# Nanobody substitutions against a bacterial arsenate reductase family protein

Target, an arsenate reductase family protein from Bacteria: MKVVIFYEKPGCCTNAKQKAALREAGCSVIERDILHNGMSESDLASFFVNLPVEKWFNMSAPQIKNAEINPKTLDAATAMALLMQNPILIRRPLMIISKRKLCGFNQWFVQRLLKTELSAKVPIYCTHLEIETSAIAK

Starting nanobody (VHH), numbered sequentially along the chain: QVQLVESGGGLVQSGDSLRLSCTASGRTVGNYVLGWYRQAPGKRRELVADIDDLGDTFYADSVKGRFTISRDNTKDTVYLQMNSLKPEDTAVYYCNAHDYFDNIAYWGKGTQVTVSS

Predicted complex (target, then binder):
Amino acid sequence: MKVVIFYEKPGCCTNAKQKAALREAGCSVIERDILHNGMSESDLASFFVNLPVEKWFNMSAPQIKNAEINPKTLDAATAMALLMQNPILIRRPLMIISKRKLCGFNQWFVQRLLKTELSAKVPIYCTHLEIETSAIAK
Amino acid sequence: QVQLVESGGGLVQSGDSLRLSCTASGRTVGNYVLGWYRQAPGKRRELVADIDDLGDTFYADSVKGRFTISRDNTKDTVYLQMNSLKPEDTAVYYCNAHDYFDNIAYWGKGTQVTVSS
Repeated sequence: MKVVIFYEKPGCCTNAKQKAALREAGCSVIERDILHNGMSESDLASFFVNLPVEKWFNMSAPQIKNAEINPKTLDAATAMALLMQNPILIRRPLMIISKRKLCGFNQWFVQRLLKTELSAKVPIYCTHLEIETSAIAK
Repeated sequence: QVQLVESGGGLVQSGDSLRLSCTASGRTVGNYVLGWYRQAPGKRRELVADIDDLGDTFYADSVKGRFTISRDNTKDTVYLQMNSLKPEDTAVYYCNAHDYFDNIAYWGKGTQVTVSS
């Protein structure tokens, strides 16, 4: 049984579906609140190894959608300071699977680490249409 | 925008060794999963080995202990050392680079490896 540490936004339906897929695949999922994560800069940075700065960010955050913050123009020090100050900006989920620290949920890579297929296509973000249509059809 | 060029294929005898190389151009691939796939005539393309950006490797059971994957990020190059080759290893070998964050995969054109008895 593989243990997954999963940093989520409480109440996020996408994170809930991602955790459900991991549990269905036989993982033990340990939940952590990303908004109250308690991480130092070095702890947080360890999830971003080999990622361009722009990929550290939750592109759905209001400050990014409103163009108050443009991740493509930030250097690493400025980006880290923003993420430490406002954790809602952090790309979710952060995960630890088999000692590998990950930023974001990529189904192909998760399946590679688990050496198994997940039972369904797992969503990256919530949608009102998904809740309305999927729940009725199934 | 990523081009992959394989080299090192050829005709060898059973028990021989070969080393395949694949060099990426267009972009650096240091944060990609790099790998080798093979396809024999009439068969599906199969994963032989891959190596992620932190050096974690995977091998197909049929090649474990005989093949070794490695990468040199300063050259944007992935290698496959193939030892104790068998006729069953005969295939076209394809280099693959996977940007798993954007979910984009790039493929080389392949290099023929032929192992005779």

Every structure and every effect on binding below is a computational prediction, not a measurement.

## Design 1

What D50→W and L54→A in CDR2 produce with Y100→F in CDR3 is much weaker predicted binding. In the starting design, binder D50 forms a salt bridge with target R112, and binder L54 rests against target R100. Binder Y100 hydrogen-bonds to that same R100 and lies against target W108 and F109. The substitutions remove a charge, shorten a side chain and delete a hydroxyl, but the variant has no reliable pose and their effects cannot be separated. The starting design remains the incumbent.

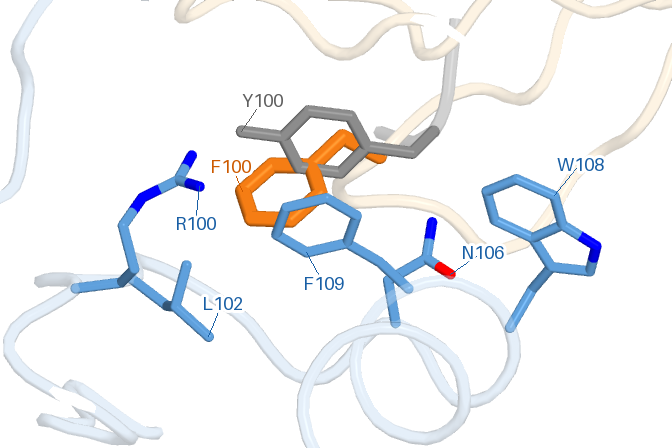
Binder Y100→F near target R100, W108 and F109, with the old side chain gray, the new one orange and target residues blue. In every panel, a dashed line is a polar contact in that particular model; only those that persist from model to model count as bonds in the text.

## Design 2

Predicted binding, given L54→G, F101→L and N103→M, drops. Glycine leaves nothing at binder 54 to meet target R100. In CDR3, L101 keeps the phenylalanine's contact with target L51 and adds N50, while M103 settles against target N106 and I124, where the asparagine only grazed N106 and W108. The pose shifts, and even a new salt bridge from binder D56 to target R112 does not compensate. None is kept.

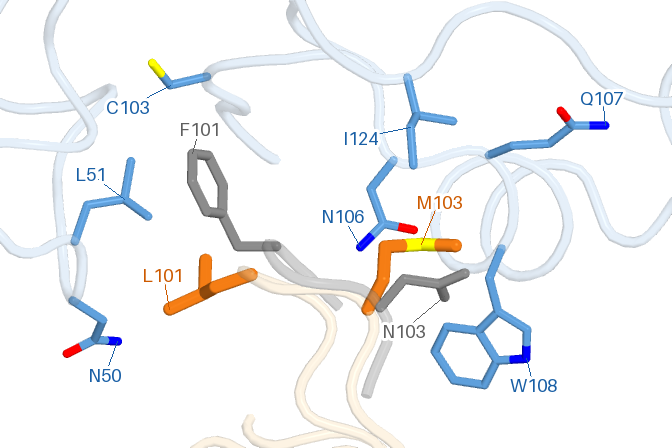
Binder F101→L and N103→M near target N50, L51, N106 and I124.

## Design 3

Engineered into the incumbent, D50→M, T57→W and H98→L are predicted to loosen binding greatly. Binder D50 pairs with target R112, T57 in CDR2 only brushes it, and H98 in CDR3 leans on target W108. The variant cannot be placed with confidence and is dropped. It shares the loss of D50 with design 1, which makes that charge a suspect without isolating it.

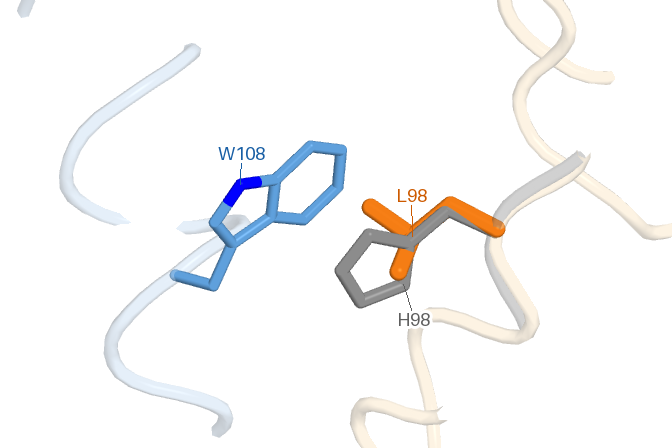
Binder H98→L beside target W108, with the variant laid onto the earlier pose.

## Design 4

Status of G30→S, D53→K and L54→I: predicted affinity sharply diminished versus the incumbent. Binder G30 in CDR1 hardly reaches target N50, D53 in CDR2 hydrogen-bonds to N50 and pairs with target R100, and L54 also touches R100. No dependable pose emerges. A lysine facing an arginine is a plausible cause, though it is not tested alone. The set is discarded.

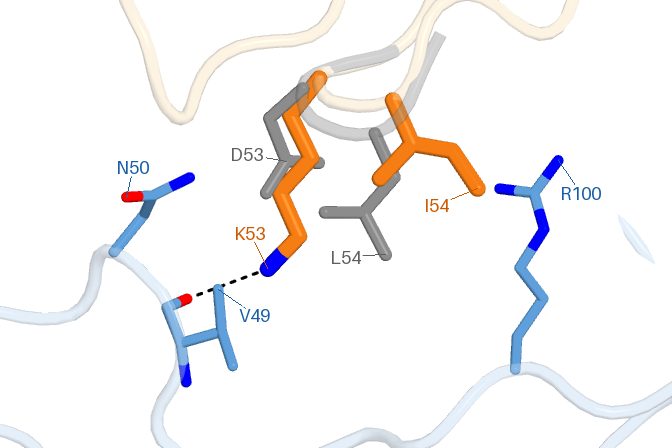
Binder D53→K and L54→I near target V49, N50 and R100.

## Design 5

What G30→R produces is essentially unaltered predicted binding. The glycine skims target N50, and the arginine finds no lasting partner, so this CDR1 position seems peripheral. The salt bridge from binder D56 to target R112 appears again, without a clear benefit. The incumbent stays.

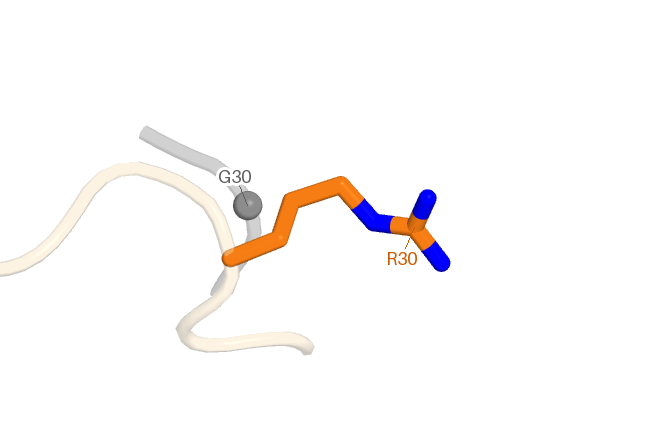
Binder G30→R, with no target residue close enough to be drawn.

## Design 6

Modelled binding, given D52→Q in CDR2, falls. The aspartate forms salt bridges with target R100 and R112. Glutamine hydrogen-bonds to R100 and touches target F109 but lets go of R112, and binder D56 loses its backbone hydrogen bond to R112 too. A neutral amide appears to be a poor replacement for a carboxylate shared between arginines. D52 is retained.

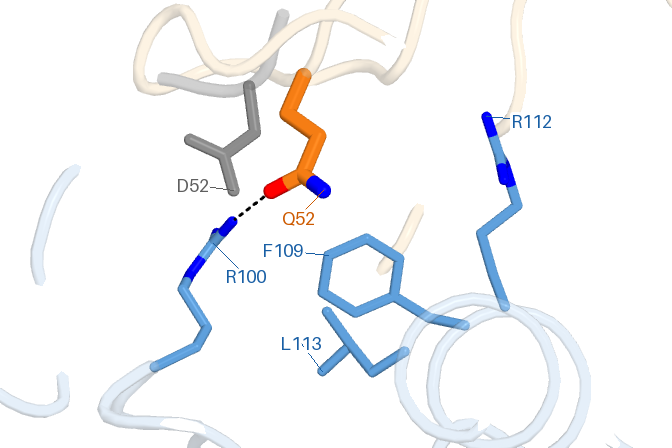
Binder D52→Q among target R100, F109 and R112.

## Design 7

Introduced together, D52→Q, D99→Q and D102→V are predicted to weaken binding severely. Besides giving up the arginine pairing at binder 52, the variant removes the salt bridge from D102 in CDR3 to target K55, along with D99, which has no stable contact. No trustworthy pose remains. The loss exceeds that of D52→Q alone, suggesting that at least one of these CDR3 aspartates matters. All are retained.

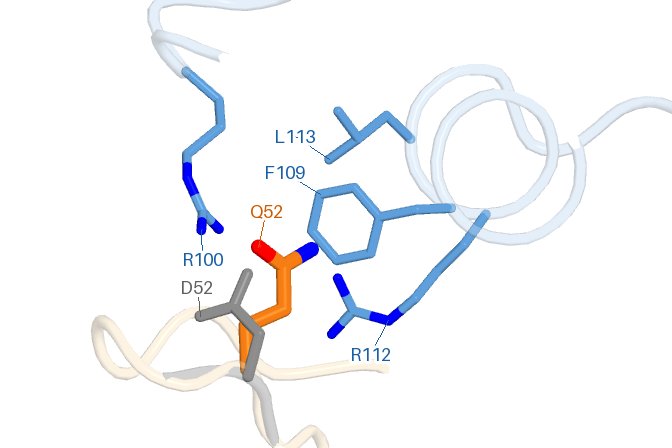
Binder D52→Q near target R100 and R112, with the variant laid onto the earlier pose.

## Design 8

Status of L54→Y, F58→I and F101→Y: predicted affinity improved over the incumbent. In CDR2, Y54 takes over the leucine's contact with target R100, and I58 sits against target R112, which the phenylalanine scarcely reached. In CDR3, position 101 trades its contact with target L51 for packing against K55 and R91, with hydrogen bonds to R91 and the K55 backbone. Binder D56 also pairs with R112. Tyrosine, both aromatic and polar, plausibly suits these long basic side chains, but no single substitution can take the credit. This design becomes the incumbent.

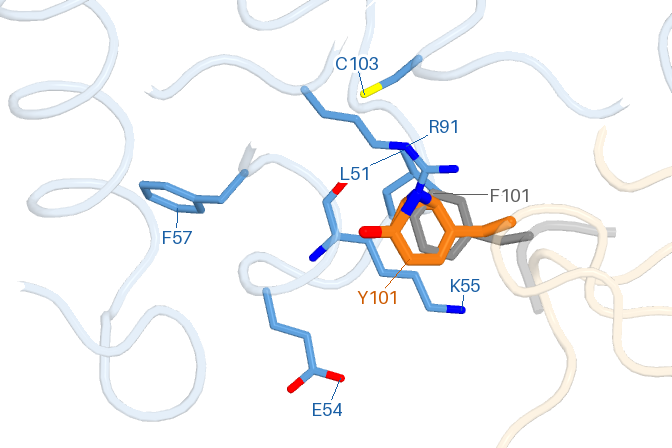
Binder F101→Y near target L51, K55 and R91.

## Design 9

What N103→L in CDR3 produces is weaker predicted binding. In the incumbent, the asparagine hydrogen-bonds to target N106. Leucine instead packs against N106 and target I124, the pose moves, and binder Y100 comes away from target W108. The methionine in design 2 accompanied similar contacts and a shift, so a hydrophobic residue here may pull the loop out of place. N103 stays.

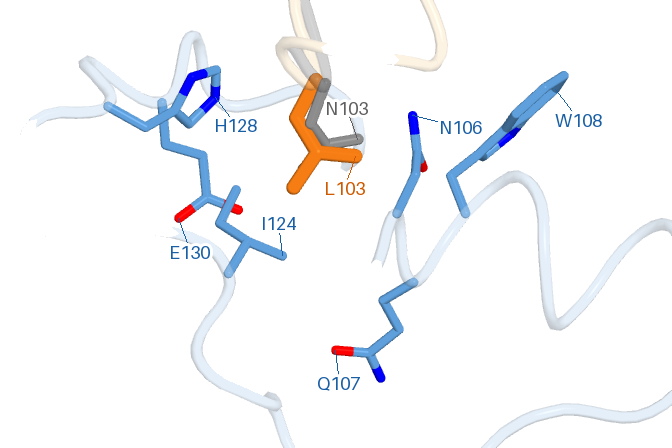
Binder N103→L near target N106, W108 and I124, with the old binder laid onto the new pose.

## Design 10

Predicted binding, given D50→K, drops steeply. The substitution puts a positive charge where the CDR2 aspartate paired with target R112, and no credible pose is found. Repulsion is a reasonable explanation, although losing the salt bridge may be enough by itself. The lysine is rejected.

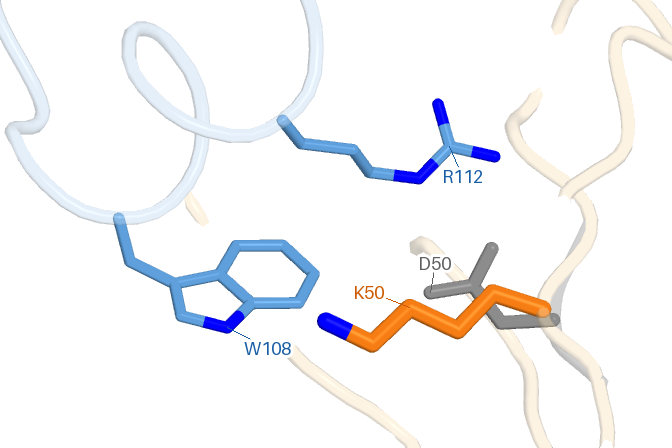
Binder D50→K near target W108 and R112, with the variant laid onto the earlier pose.

## Design 11

Engineered into the incumbent, Y101→H is predicted to leave binding about level. Histidine keeps the backbone hydrogen bond to target R91 and touches target L51, while giving up the tyrosine's other contacts with K55 and R91. Those contacts therefore seem replaceable, and a smaller polar ring serves about as well. With no clear gain, Y101 stays.

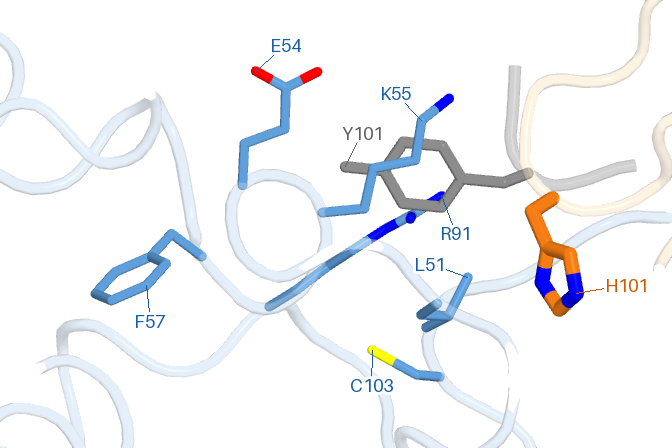
Binder Y101→H near target L51, K55 and R91.

## Design 12

Status of D50→M: predicted affinity greatly diminished versus the incumbent. Methionine cannot form the salt bridge with target R112, and the pose again becomes uncertain. Because a neutral residue also causes a large loss, repulsion alone cannot explain this position: the carboxylate itself appears necessary. That loss could also account for designs 1 and 3. D50 is retained.

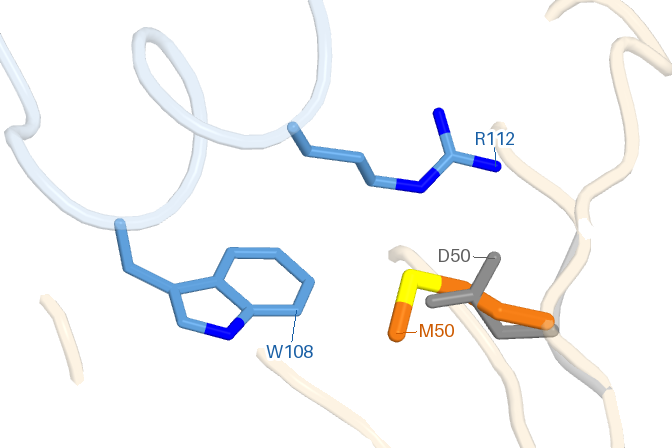
Binder D50→M near target W108 and R112, with the variant laid onto the earlier pose.

## Design 13

What Y100→W produces is little change in predicted binding. Tryptophan loses the tyrosine's hydrogen bond to target R100, but keeps the backbone hydrogen bond to N106 and spreads over target L102, N106, W108 and F109. Binder D53 gains a hydrogen bond to target N50. The wider coverage brings no evident advantage, and the incumbent is unchanged.

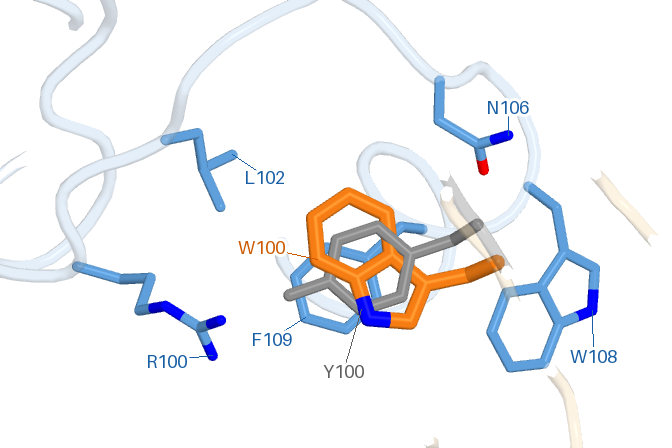
Binder Y100→W among target L102, N106, W108 and F109.

## Design 14

Computed binding, given D56→Q in CDR2, declines. Glutamine preserves the backbone hydrogen bond to target R112 but cannot keep the salt bridge, and binder D50 no longer packs against R112. As at binder 52, this arginine seems to favor a charged partner over a merely polar one. D56 stays.

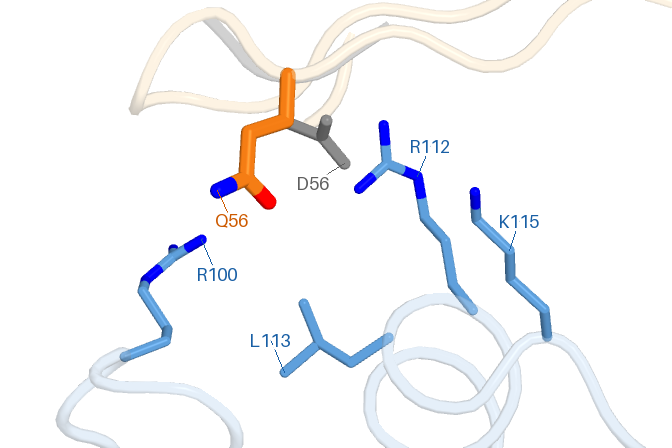
Binder D56→Q near target R112 and K115.

## Design 15

Placed in the incumbent, Y100→I is predicted to tighten binding. Isoleucine keeps the backbone hydrogen bond to target N106 and the contact with F109, while releasing target R100 and W108. Its CDR3 neighbors gain: D99 makes a backbone hydrogen bond to N106, and Y101 hydrogen-bonds to the backbone of target V49 and meets target C103. Binder N31 and D50 lose their packing against target N50 and R112, respectively. A compact, branched side chain may let the loop seat better than tyrosine or tryptophan does. This design becomes the incumbent.

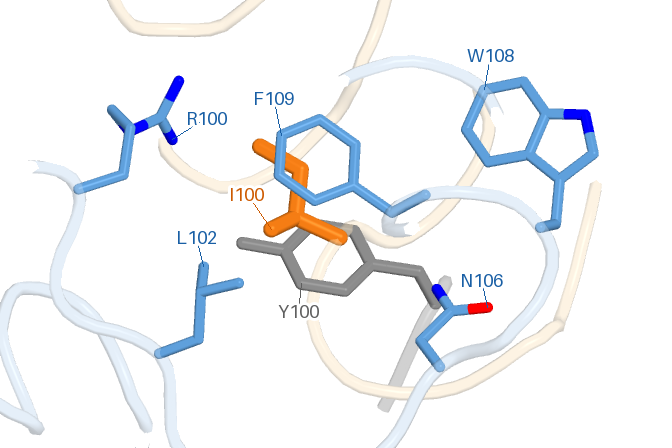
Binder Y100→I near target N106, W108 and F109.

## Design 16

Status of G30→S, I51→R and I100→V: predicted affinity improved over the incumbent. Binder S30 in CDR1 and R51 in CDR2 only graze target N50 and R112, respectively, as their predecessors did. V100 keeps the isoleucine's hold on target N106 and F109, and binder N31 again packs against N50. These modest changes do not clearly explain the gain or show which substitution supplies it. All are carried forward.

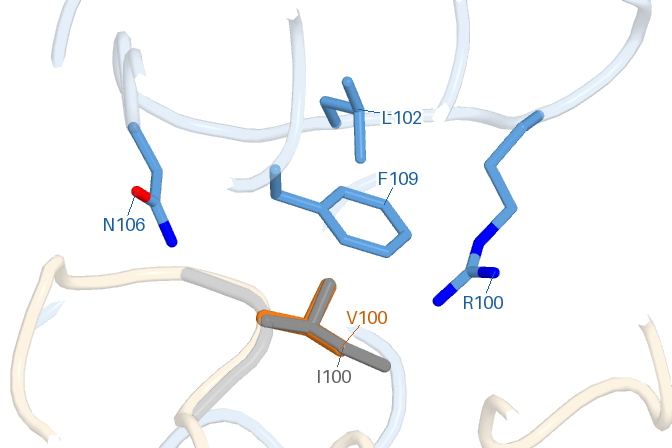
Binder I100→V near target N106 and F109.

## What the predictions favor

Design 16 is the best overall, with a confidently modelled interface and much stronger predicted binding than the start. It carries G30→S, I51→R, L54→Y, F58→I, Y100→V and F101→Y.

Final sequence: QVQLVESGGGLVQSGDSLRLSCTASGRTVSNYVLGWYRQAPGKRRELVADRDDYGDTIYADSVKGRFTISRDNTKDTVYLQMNSLKPEDTAVYYCNAHDVYDNIAYWGKGTQVTVSS

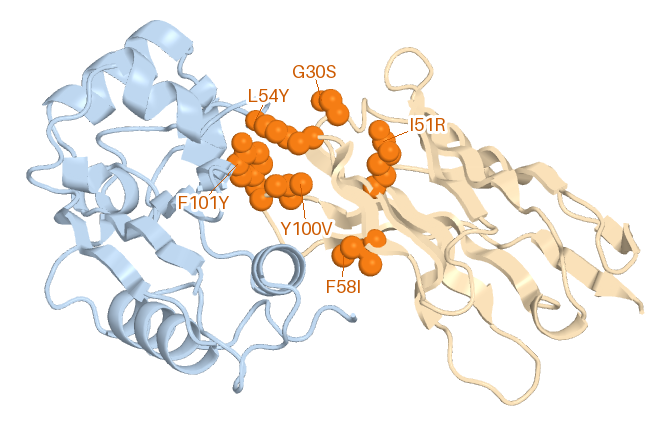
The final complex, with the target pale blue, the binder pale orange and side chains that differ from the start as orange spheres.

Above all, the predictions favor an acidic CDR2 facing the target's basic residues. Binder D50 pairs with target R112, D52 with R100 and R112, and D56 with R112 and K115. Replacing any one of them lowers predicted binding, most severely at D50. Binder D53 pairs with target R100, and D102 in CDR3 with K55 and R91, though neither is tested alone.

Around these charges, binder Y54 and I58 pack against the arginines, V33 and H98 cover target W108, and N31 holds target N50. CDR3 makes backbone hydrogen bonds to target N106 and R91. It does best with a compact, branched hydrophobic residue at 100 against target F109, a polar ring such as tyrosine or histidine at 101, and asparagine at 103.

The changes to avoid are neutralizing or reversing the interface aspartates and making binder 103 hydrophobic. Extra bulk at binder 100 adds contacts without improving predicted affinity.